# Notebook: substitutions in a nanobody against a yippee-like protein

## Starting point

The target is a yippee-like protein from Candida; the binder is a nanobody. Each chain is numbered sequentially from its first residue.

Target: MGLKYTNYFDNSQYTSPDTQILTCKGCSSHLCLSNLILSDNFSGSSGKALLVEQLINVDIDPVTEDTSMRTGLYKINKVKCQQCKKIVGWRYKKSYSYSESYKEGKFVIEKSYISMSK

Starting binder: QVQLVESGGGLVQAGDSLTLSCAASGRTSSIWTIGWFRQHPGKEREFVASIDFETSSTYYADSVKGRFTISRDDVKNMVYLQMNSLKPEDTAVYYCAAWLKPSKGSPFSTESYWGQGTQVTVSS

Structure prediction before any mutation:
């Protein structure tokens, strides 16, 4: 520990003993709890990715990007670890297709940039 | 590297139909997606419809679903927006935009090109 951006998950935030903490591979900052994973059927440029409800200890780049994906058009913001500044995924700002609107406000984190721990 | 020119806008009455065309030129073989957007005076540009060039899947904003149809002609490098049952709230400048295939197996593209727009005005 001793990191500049040091919010943590502790046992009072777990909903079950099987909940894991997703951490940044580069600096071990806590990013997410496994019970906030909404889907594991996502992909990023580095490989498999997770759709998650919320992240902590991240910076959302204010520059929006109009982006084409196989499921339609979106506005996204890049998301990076606040401590080590590595880009770890993105946030859906706008899903232009109504059927994809459930993604708005949600995050994708790429599995290659995270570790799971208890 | 892709140029887009919209045409077919004009003044029509509520309930009328109108077809917009988007002519693409340049590196058209690299196009992944073409979409139509519109901008009302003083407002942000909003999505209308898009078509995926690989799968031919189409996507629509809820406000135009059932009234508008996007289609393409690969031979002519044209994309069309058929607008039926037009309403005064459809009044806007309509733009087409193209996204190019991403380099390497990336799941998304941010490289886009935009046309200059065509005005559609629907009077009540």
């Amino acid at each position: 520990m001793g990191l500049k951006y040091t919010n943590y998950f502790d046992n009072s935030q777990y909903t079950s003993p099987d909940t894991q903490i997703l951490t940044c591979k580069g600096c071990s900052s806590h990013l997410c709890l496994s019970n906030l994973i909404l889907s594991d059927n996502f992909s990023g440029s580095s490989g498999k990715a997770l759709l998650v409800e919320q992240l902590i200890n991240v910076d959302i780049d204010p520059v929006t990007e109009d982006t084409s994906m196989r499921t339609g058009l979106y506005k996204i913001n890049k998301v990076k670890c606040q401590q080590c500044k590595k880009i770890v995924g993105w946030r859906y700002k706008k899903s232009y297709s109504y059927s994809e609107s459930y993604k708005e406000g949600k995050f994708v984190i790429e599995k290659s940039y995270i570790s799971m721990s208890k | 590297q892709v140029q887009l020119v919209e045409s077919g806008g004009g003044l029509v009455q509520a309930g009328d139909s109108l077809t917009l065309s988007c002519a693409a030129s340049g590196r058209t073989s690299s196009i992944w997606t073409i979409g139509w957007f519109r901008q009302h005076p003083g407002k942000e540009r909003e999505f209308v419809a898009s078509i995926d060039f690989e799968t031919s899947s189409t996507y629509y904003a809820d406000s135009v679903k059932g009234r508008f149809t996007i289609s393409r002609d690969d031979v002519k490098n044209m994309v069309y927006l058929q607008m039926n049952s037009l309403k005064p709230e459809d009044t806007a400048v309509y733009y087409c935009a193209a996204w190019l295939k991403p380099s390497k197996g990336s799941p998304f593209s941010t490289e886009s090109y935009w046309g200059q727009g065509t005005q559609v005005t629907v009077s009540s």

Every structure here is a computer model, and every outcome is a prediction made from such models, not a measurement.

In the modelled pose, the binder covers a strand-rich face of the target around S68, R70 and L73. From CDR1, W32 lies against target R70, and T33 hydrogen-bonds to S68. Framework residues F37 and F47 rest on L73 and Y96. In CDR2, S50 touches L73, D52 forms a salt bridge with R70, and Y59 hydrogen-bonds to the backbone of R70. CDR3 supplies W99, which spans D66 to S68 and L73, and a run from P107 to T110 that reaches from S43 to W90. This design is the first running best.

## Step 1: P107A + F108L + S109R

All three substitutions sit in CDR3. In the running best, P107 touches target S43 and G44, F108 sits among T67, M69 and W90, and S109 makes a backbone-to-backbone hydrogen bond with S68. For P107A + F108L + S109R, the model expects binding to fall sharply, so the running best stays. No reliable placement emerges for the new side chains. One possible reason is that arginine puts bulk and charge where a small serine sat, but the three changes are not separated.

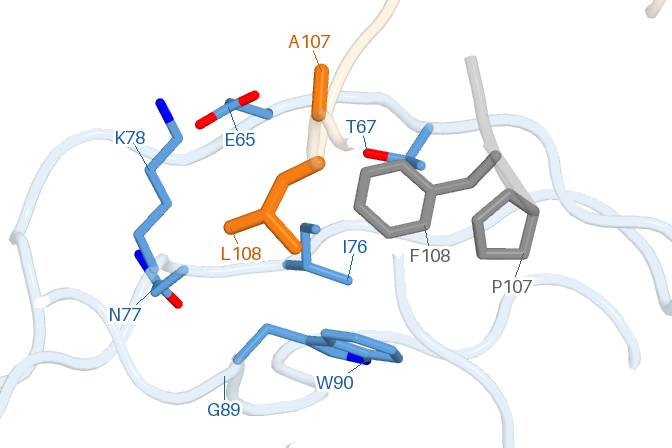
Close-up of P107A and F108L, laid onto the earlier design's pose, with the old side chains gray, the new ones orange and target residues including E65, T67 and W90 blue. Throughout, dashed lines are the polar contacts of just the one model drawn; a bond that most other predictions lack is treated as absent in the text.

## Step 2: S50W + W99L + T110Y

S50, in CDR2, touches target L73. In CDR3, W99 hydrogen-bonds to the backbone of D66 and covers T67, S68 and L73, while T110 lies on E65 and T67. Per the model, S50W + W99L + T110Y probably impairs recognition of the target badly; the running best stays. The interface cannot be placed with confidence. Leucine lacks tryptophan's aromatic surface and its ability to hydrogen-bond, which may contribute, as may the two bulkier neighbors.

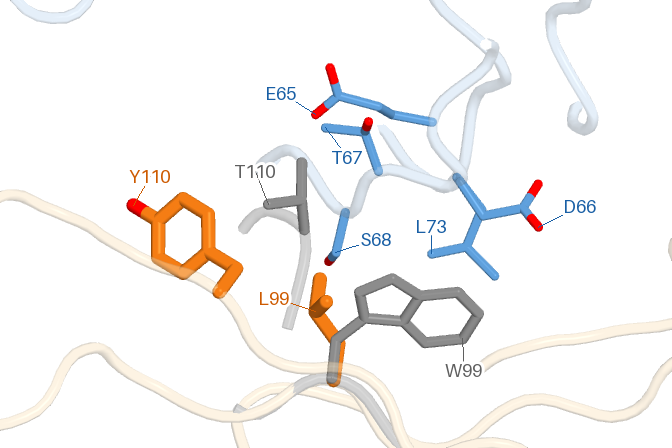
Close-up of W99L and T110Y, laid onto the earlier design's pose, with target residues E65, D66, T67, S68 and L73.

## Step 3: T55L + S109L

T55, in CDR2, only grazes target R70. S109, in CDR3, holds its backbone hydrogen bond with S68. Record — substitution set T55L + S109L; standing against the running best: predicted to underperform it by a wide margin. The running best stays. Neither leucine gets a dependable position. Since T55 contributes little contact, the larger, greasier side chain at 109 is the likelier problem, though this pair cannot prove it.

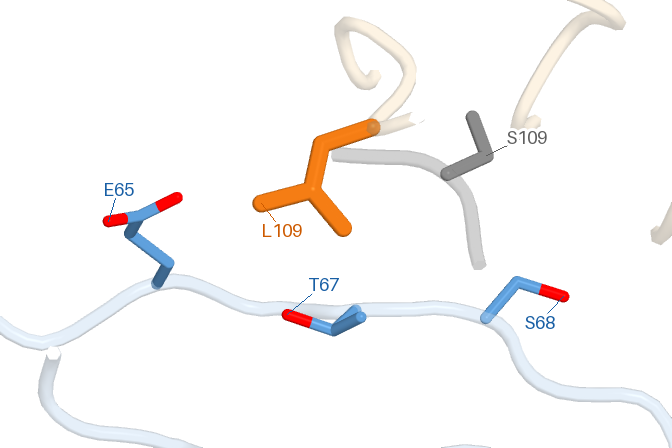
Close-up of S109L, laid onto the earlier design's pose, with target residues E65, T67 and S68.

## Step 4: F108W + S109F

These CDR3 neighbors are F108, set among target T67, M69 and W90, and S109, paired through its backbone with S68. For F108W + S109F, the model expects binding to fall, and the running best stays. The new aromatics have no trustworthy pose. Both side chains are larger than those they replace, so crowding is a plausible cause.

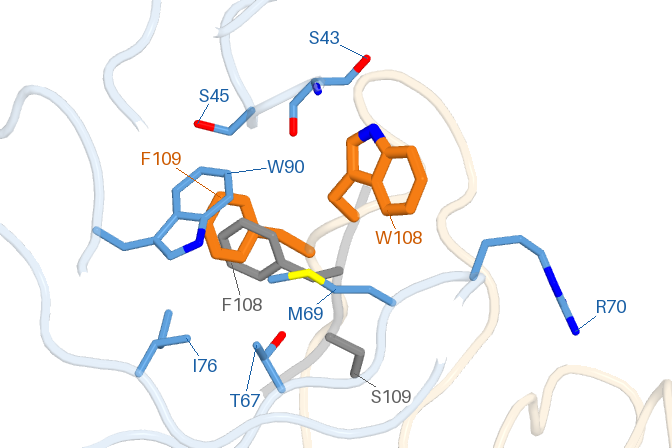
Close-up of F108W and S109F, with target residues including S45, T67, M69 and W90.

## Step 5: S50Y + Y59R

Both positions are in CDR2. S50 touches target L73; Y59 hydrogen-bonds to the backbone of R70 and lies against T71, G72 and S97. Per the model, S50Y + Y59R probably leaves recognition of the target intact, with no gain to carry forward; the running best stays. Y50 now reaches G72 as well as L73, while R59 finds no steady partner and F47 loses L73. The added aromatic contact may offset those losses.

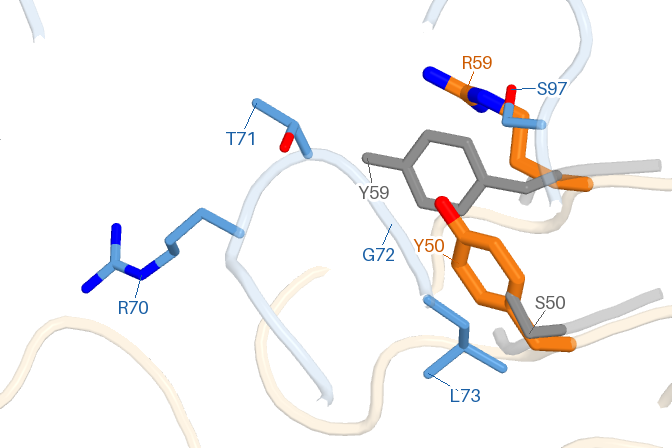
Close-up of S50Y and Y59R, with target residues R70, T71, G72, L73 and S97.

## Step 6: E54D + P107D + F108I

E54, in CDR2, just brushes target R70. In CDR3, P107 touches S43 and G44, and F108 sits among T67, M69 and W90. Record — substitution set E54D + P107D + F108I; standing against the running best: predicted to match it. The running best stays. D107 hydrogen-bonds to S43 and forms a salt bridge with R70, and I108 extends to G44 and S45, but D52 loses its own salt bridge with R70. One acid may simply be standing in for another.

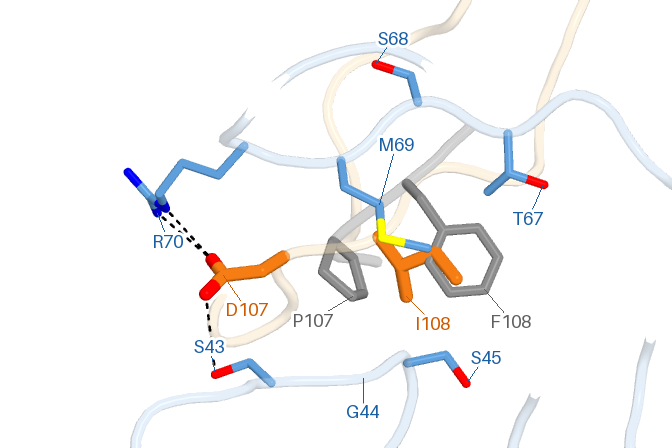
Close-up of P107D and F108I, with target residues including S43, G44, M69 and R70.

## Step 7: I34V + F108I

I34, in CDR1, has no steady target contact. F108, in CDR3, sits among target T67, M69 and W90. For I34V + F108I, the model expects binding to rise, and this design becomes the running best, carrying V34 and I108. I108 keeps the same three neighbors, and W32 gains contact with S68. These contacts do little to explain the gain, and the two substitutions are not separated.

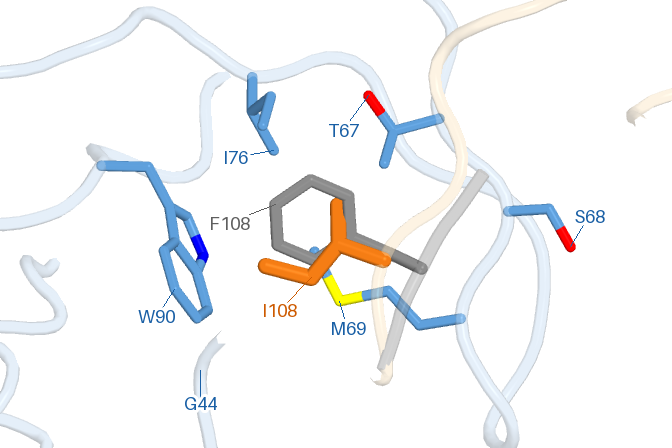
Close-up of F108I, with target residues including T67, S68, M69 and W90.

## Step 8: W32Y + I108F

In CDR1, W32 now covers target S68 and R70; in CDR3, I108 sits among T67, M69 and W90. Per the model, W32Y + I108F probably impairs recognition of the target severely, and the running best stays. Neither new side chain has a confident placement. The starting design already held phenylalanine at 108, so the loss of tryptophan's larger aromatic surface at 32 is the likelier cause, though not an isolated one.

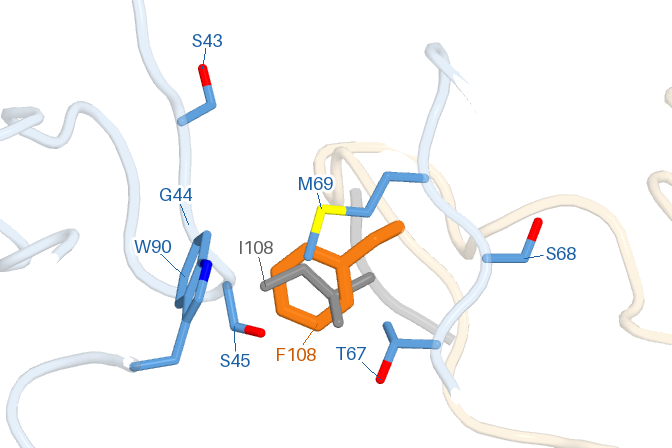
Close-up of I108F, with target residues including S45, T67, M69 and W90.

## Step 9: D52L + E54F + S109G

In the running best, the CDR2 acids D52 and E54 both form salt bridges with target R70, and S109 in CDR3 keeps its backbone hydrogen bond with S68. Record — substitution set D52L + E54F + S109G; standing against the running best: predicted to underperform it. The running best stays. L52 rests on R70, T71 and G72, F54 only skims R70, and G109 has slight contact with T67. Uncharged side chains cannot balance arginine's positive charge, which probably matters here.

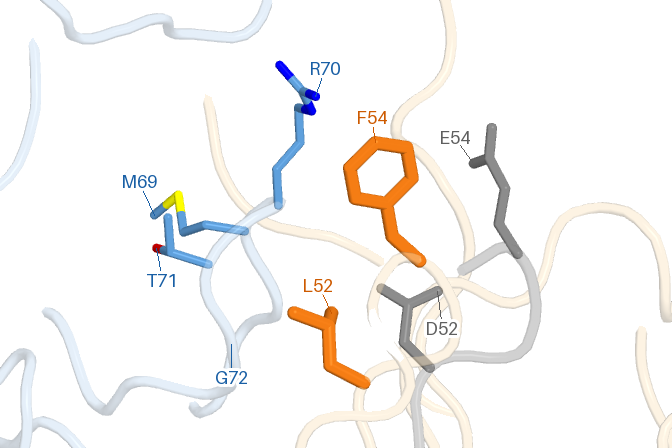
Close-up of D52L and E54F, with target residues M69, R70, T71 and G72.

## Step 10: W32Q + W99R

Both tryptophans are replaced. W32 covers target S68 and R70; W99 hydrogen-bonds to the backbone of D66 and lies across T67, S68 and L73. For W32Q + W99R, the model expects binding to fall steeply, so the running best stays. The new side chains cannot be placed reliably. Two broad aromatic surfaces give way to polar chains, a likely but shared cause.

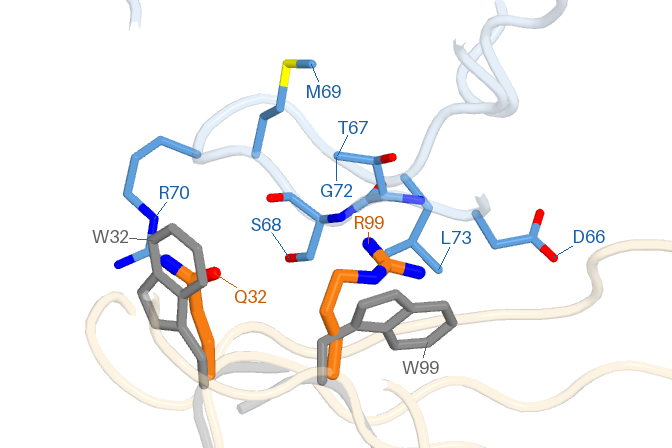
Close-up of W32Q and W99R, laid onto the earlier design's pose, with target residues including D66, S68, R70 and L73.

## Step 11: P107I + S109R

In CDR3, P107 touches target S43 and G44, and S109 bonds through its backbone to S68. Per the model, P107I + S109R probably impairs recognition of the target heavily; the running best stays. The modelled interface is again too uncertain to read. As in step 1, a long, charged arginine replaces a small serine, which may be poorly accommodated.

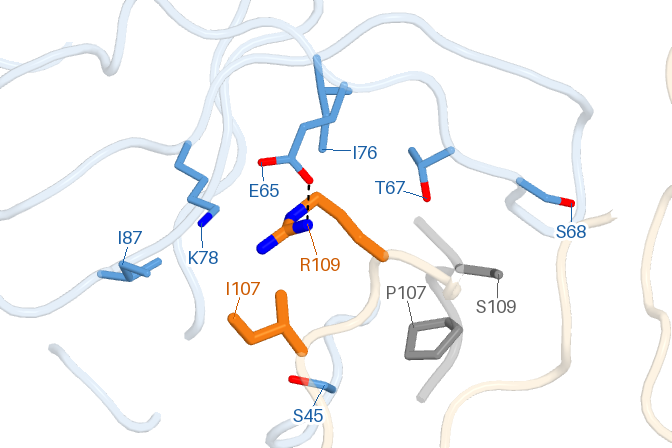
Close-up of P107I and S109R, with target residues including S45, E65, T67 and S68.

## Step 12: W32S + I108V + S109T

W32 covers target S68 and R70, I108 sits among T67, M69 and W90, and S109 holds S68 through its backbone. Record — substitution set W32S + I108V + S109T; standing against the running best: predicted to underperform it by far. The running best stays. No dependable contacts can be assigned. Valine and threonine are modest changes, so losing the tryptophan may weigh most, but the set does not isolate it.

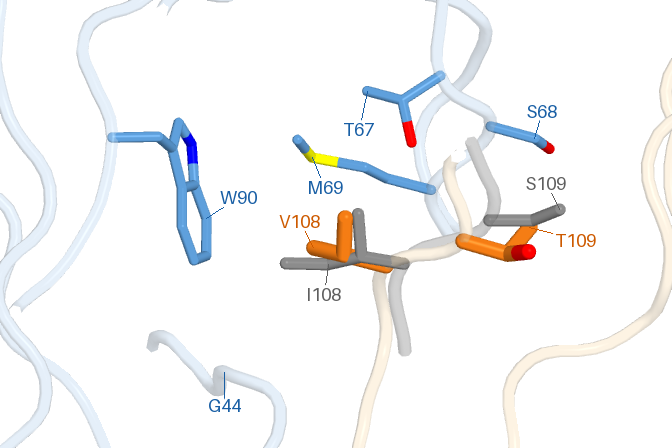
Close-up of I108V and S109T, with target residues G44, T67, S68, M69 and W90.

## Step 13: I108N + T110P

I108 occupies the greasy surroundings of target M69 and W90, beside T67; T110 lies on E65 and T67. For I108N + T110P, the model expects binding to fall greatly, and the running best stays. The new residues lack a credible pose. Polar asparagine is a poor match for M69 and W90, a reasonable suspicion that the accompanying proline leaves unproven.

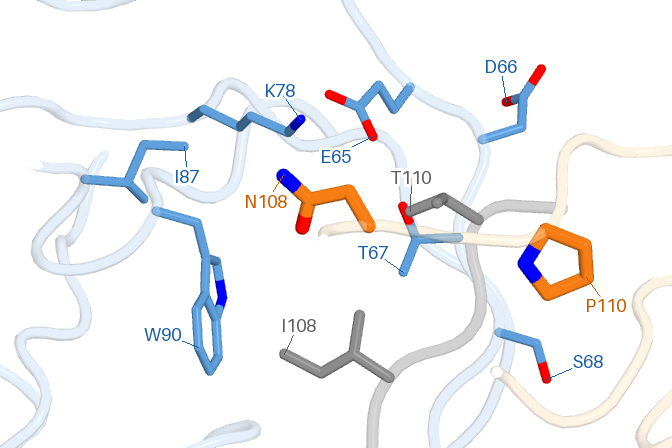
Close-up of I108N and T110P, laid onto the earlier design's pose, with target residues including E65, T67, S68 and W90.

## Step 14: S50N + P107I

S50, in CDR2, touches target L73; P107, in CDR3, touches S43 and G44. Per the model, S50N + P107I probably impairs recognition of the target, and the running best stays. N50 keeps L73, while I107 keeps S43 but loses G44. Polar asparagine against greasy L73 may also be a weak match; the two effects remain tangled.

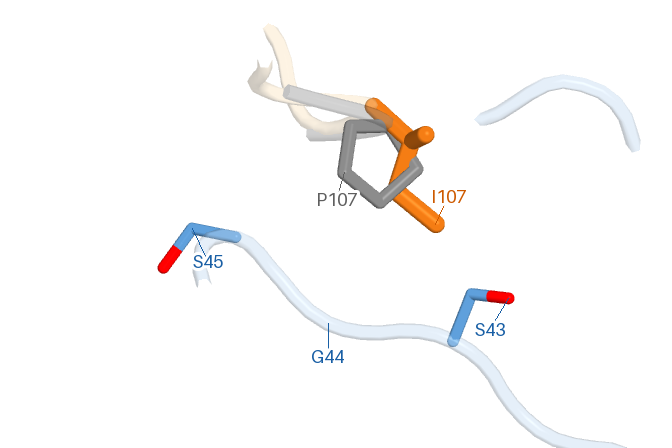
Close-up of P107I, with target residues S43, G44 and S45.

## Step 15: E54V + S106A

E54, in CDR2, forms a salt bridge with target R70; S106, in CDR3, touches S45. Record — substitution set E54V + S106A; standing against the running best: predicted to match it. The running best stays. V54 still touches R70 and A106 still touches S45. D52 keeps its salt bridge with R70, which may cover for the missing charge at 54.

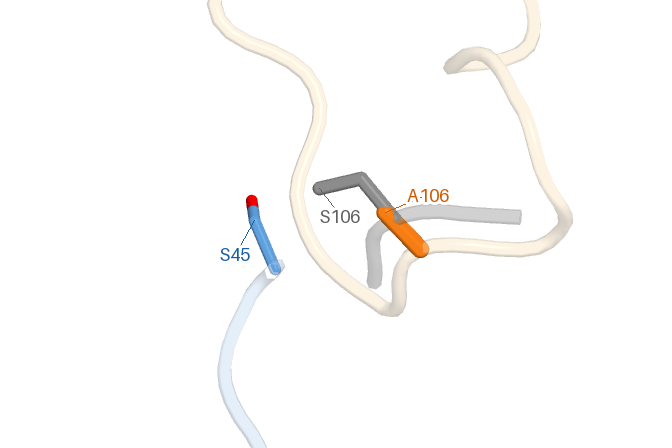
Close-up of S106A, with target residue S45.

## Step 16: T33S + S106R + S109E

T33, in CDR1, hydrogen-bonds to target S68 and touches L73. In CDR3, S106 touches S45 and S109 bonds through its backbone to S68. For T33S + S106R + S109E, the model expects binding to fall drastically, so the running best stays. No clear pose survives. Two small serines become large, charged residues, a more likely source of trouble than the mild T33S, though the set cannot settle it.

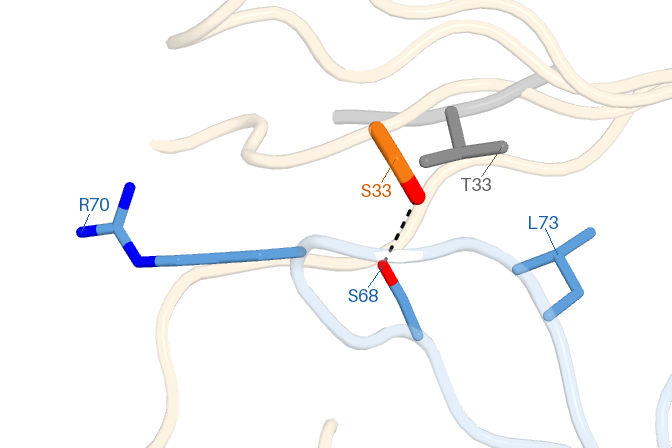
Close-up of T33S, with target residues S68, R70 and L73.

## Step 17: D52Y + P107D

D52, in CDR2, forms a salt bridge with target R70; P107, in CDR3, touches S43 and G44. Per the model, D52Y + P107D probably enhances recognition of the target, and the design becomes the running best, adding Y52 and D107. Y52 lies on R70. D107 hydrogen-bonds to S43, pairs with G44 through its backbone and forms a salt bridge with R70, while W32 loses R70. Moving the negative charge to 107 may free position 52 for an aromatic.

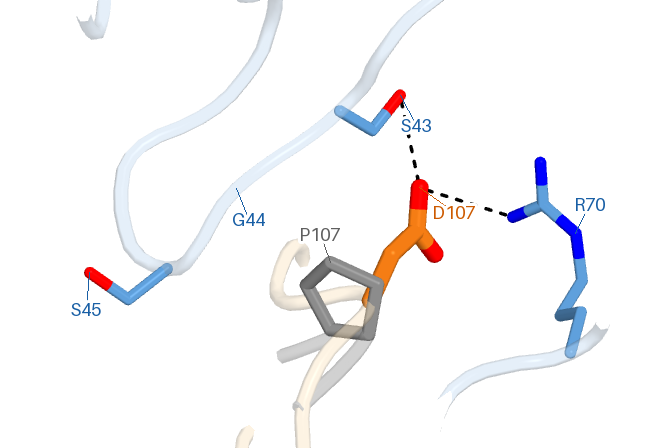
Close-up of P107D, with target residues S43, G44, S45 and R70.

## Step 18: E54D + Y59Q + S103P

In the running best, E54 and S103 have no steady target contact, and Y59, also in CDR2, lies on target T71 and G72. S103 is in CDR3. Record — substitution set E54D + Y59Q + S103P; standing against the running best: predicted to outperform it. This design becomes the running best. D54 forms a salt bridge with R70, and Q59 hydrogen-bonds to the backbone of T71. Y52 gains a hydrogen bond to the backbone of M69, and W32 regains R70, though T33 loses L73. The added polar and charged contacts may help; P103 still touches nothing steadily, and no single substitution can claim the gain.

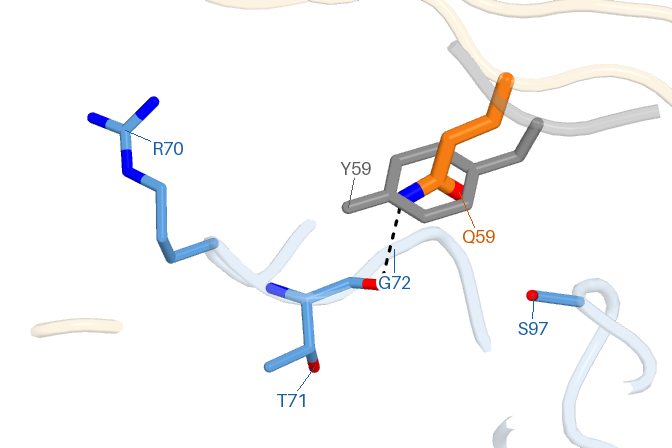
Close-up of Y59Q, with target residues R70, T71, G72 and S97.

## The final design

The step 18 design is the overall best, predicted to rank far above the start. Its modelled interface carries only moderate confidence. It differs from the start by I34V, D52Y, E54D, Y59Q, S103P, P107D and F108I.

Final binder: QVQLVESGGGLVQAGDSLTLSCAASGRTSSIWTVGWFRQHPGKEREFVASIYFDTSSTQYADSVKGRFTISRDDVKNMVYLQMNSLKPEDTAVYYCAAWLKPPKGSDISTESYWGQGTQVTVSS

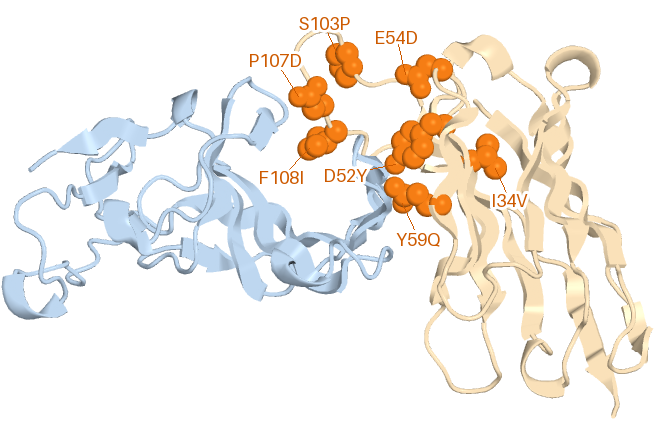
The whole final complex, with the target pale blue, the binder pale orange and the side chains that differ from the start shown as orange spheres.

## What this target wants from a binder

The predictions favor an acid within reach of target R70. It can come from position 52, 54 or 107: losing one is tolerated when another remains, while replacing both 52 and 54 with uncharged residues accompanies a decline. With an acid at 107, tyrosine at 52 appears in both of the last two gains.

They also favor keeping tryptophan at 32 and 99. Every set that replaces either falls far, though always alongside other changes. At 108, isoleucine suits the surroundings of T67, M69 and W90 in the best designs. Phenylalanine serves in the start, while the sets bringing leucine, tryptophan, valine or asparagine all decline, none in isolation.

Serine at 109 deserves the most caution: every set that changes it, whether to something large, charged or merely slightly different, is predicted to do worse. Its recorded bond runs through the backbone, so the contacts do not fully explain this sensitivity. T110 is similarly best left alone, since both sets altering it fall far.

Position 107 favors aspartate, which reaches S43; sets with alanine or isoleucine there decline. Position 50 offers no clear improvement over serine, and position 59 can exchange tyrosine for glutamine within a winning set. All of this remains a set of computed tendencies, and whether any of these designs truly binds is unknown.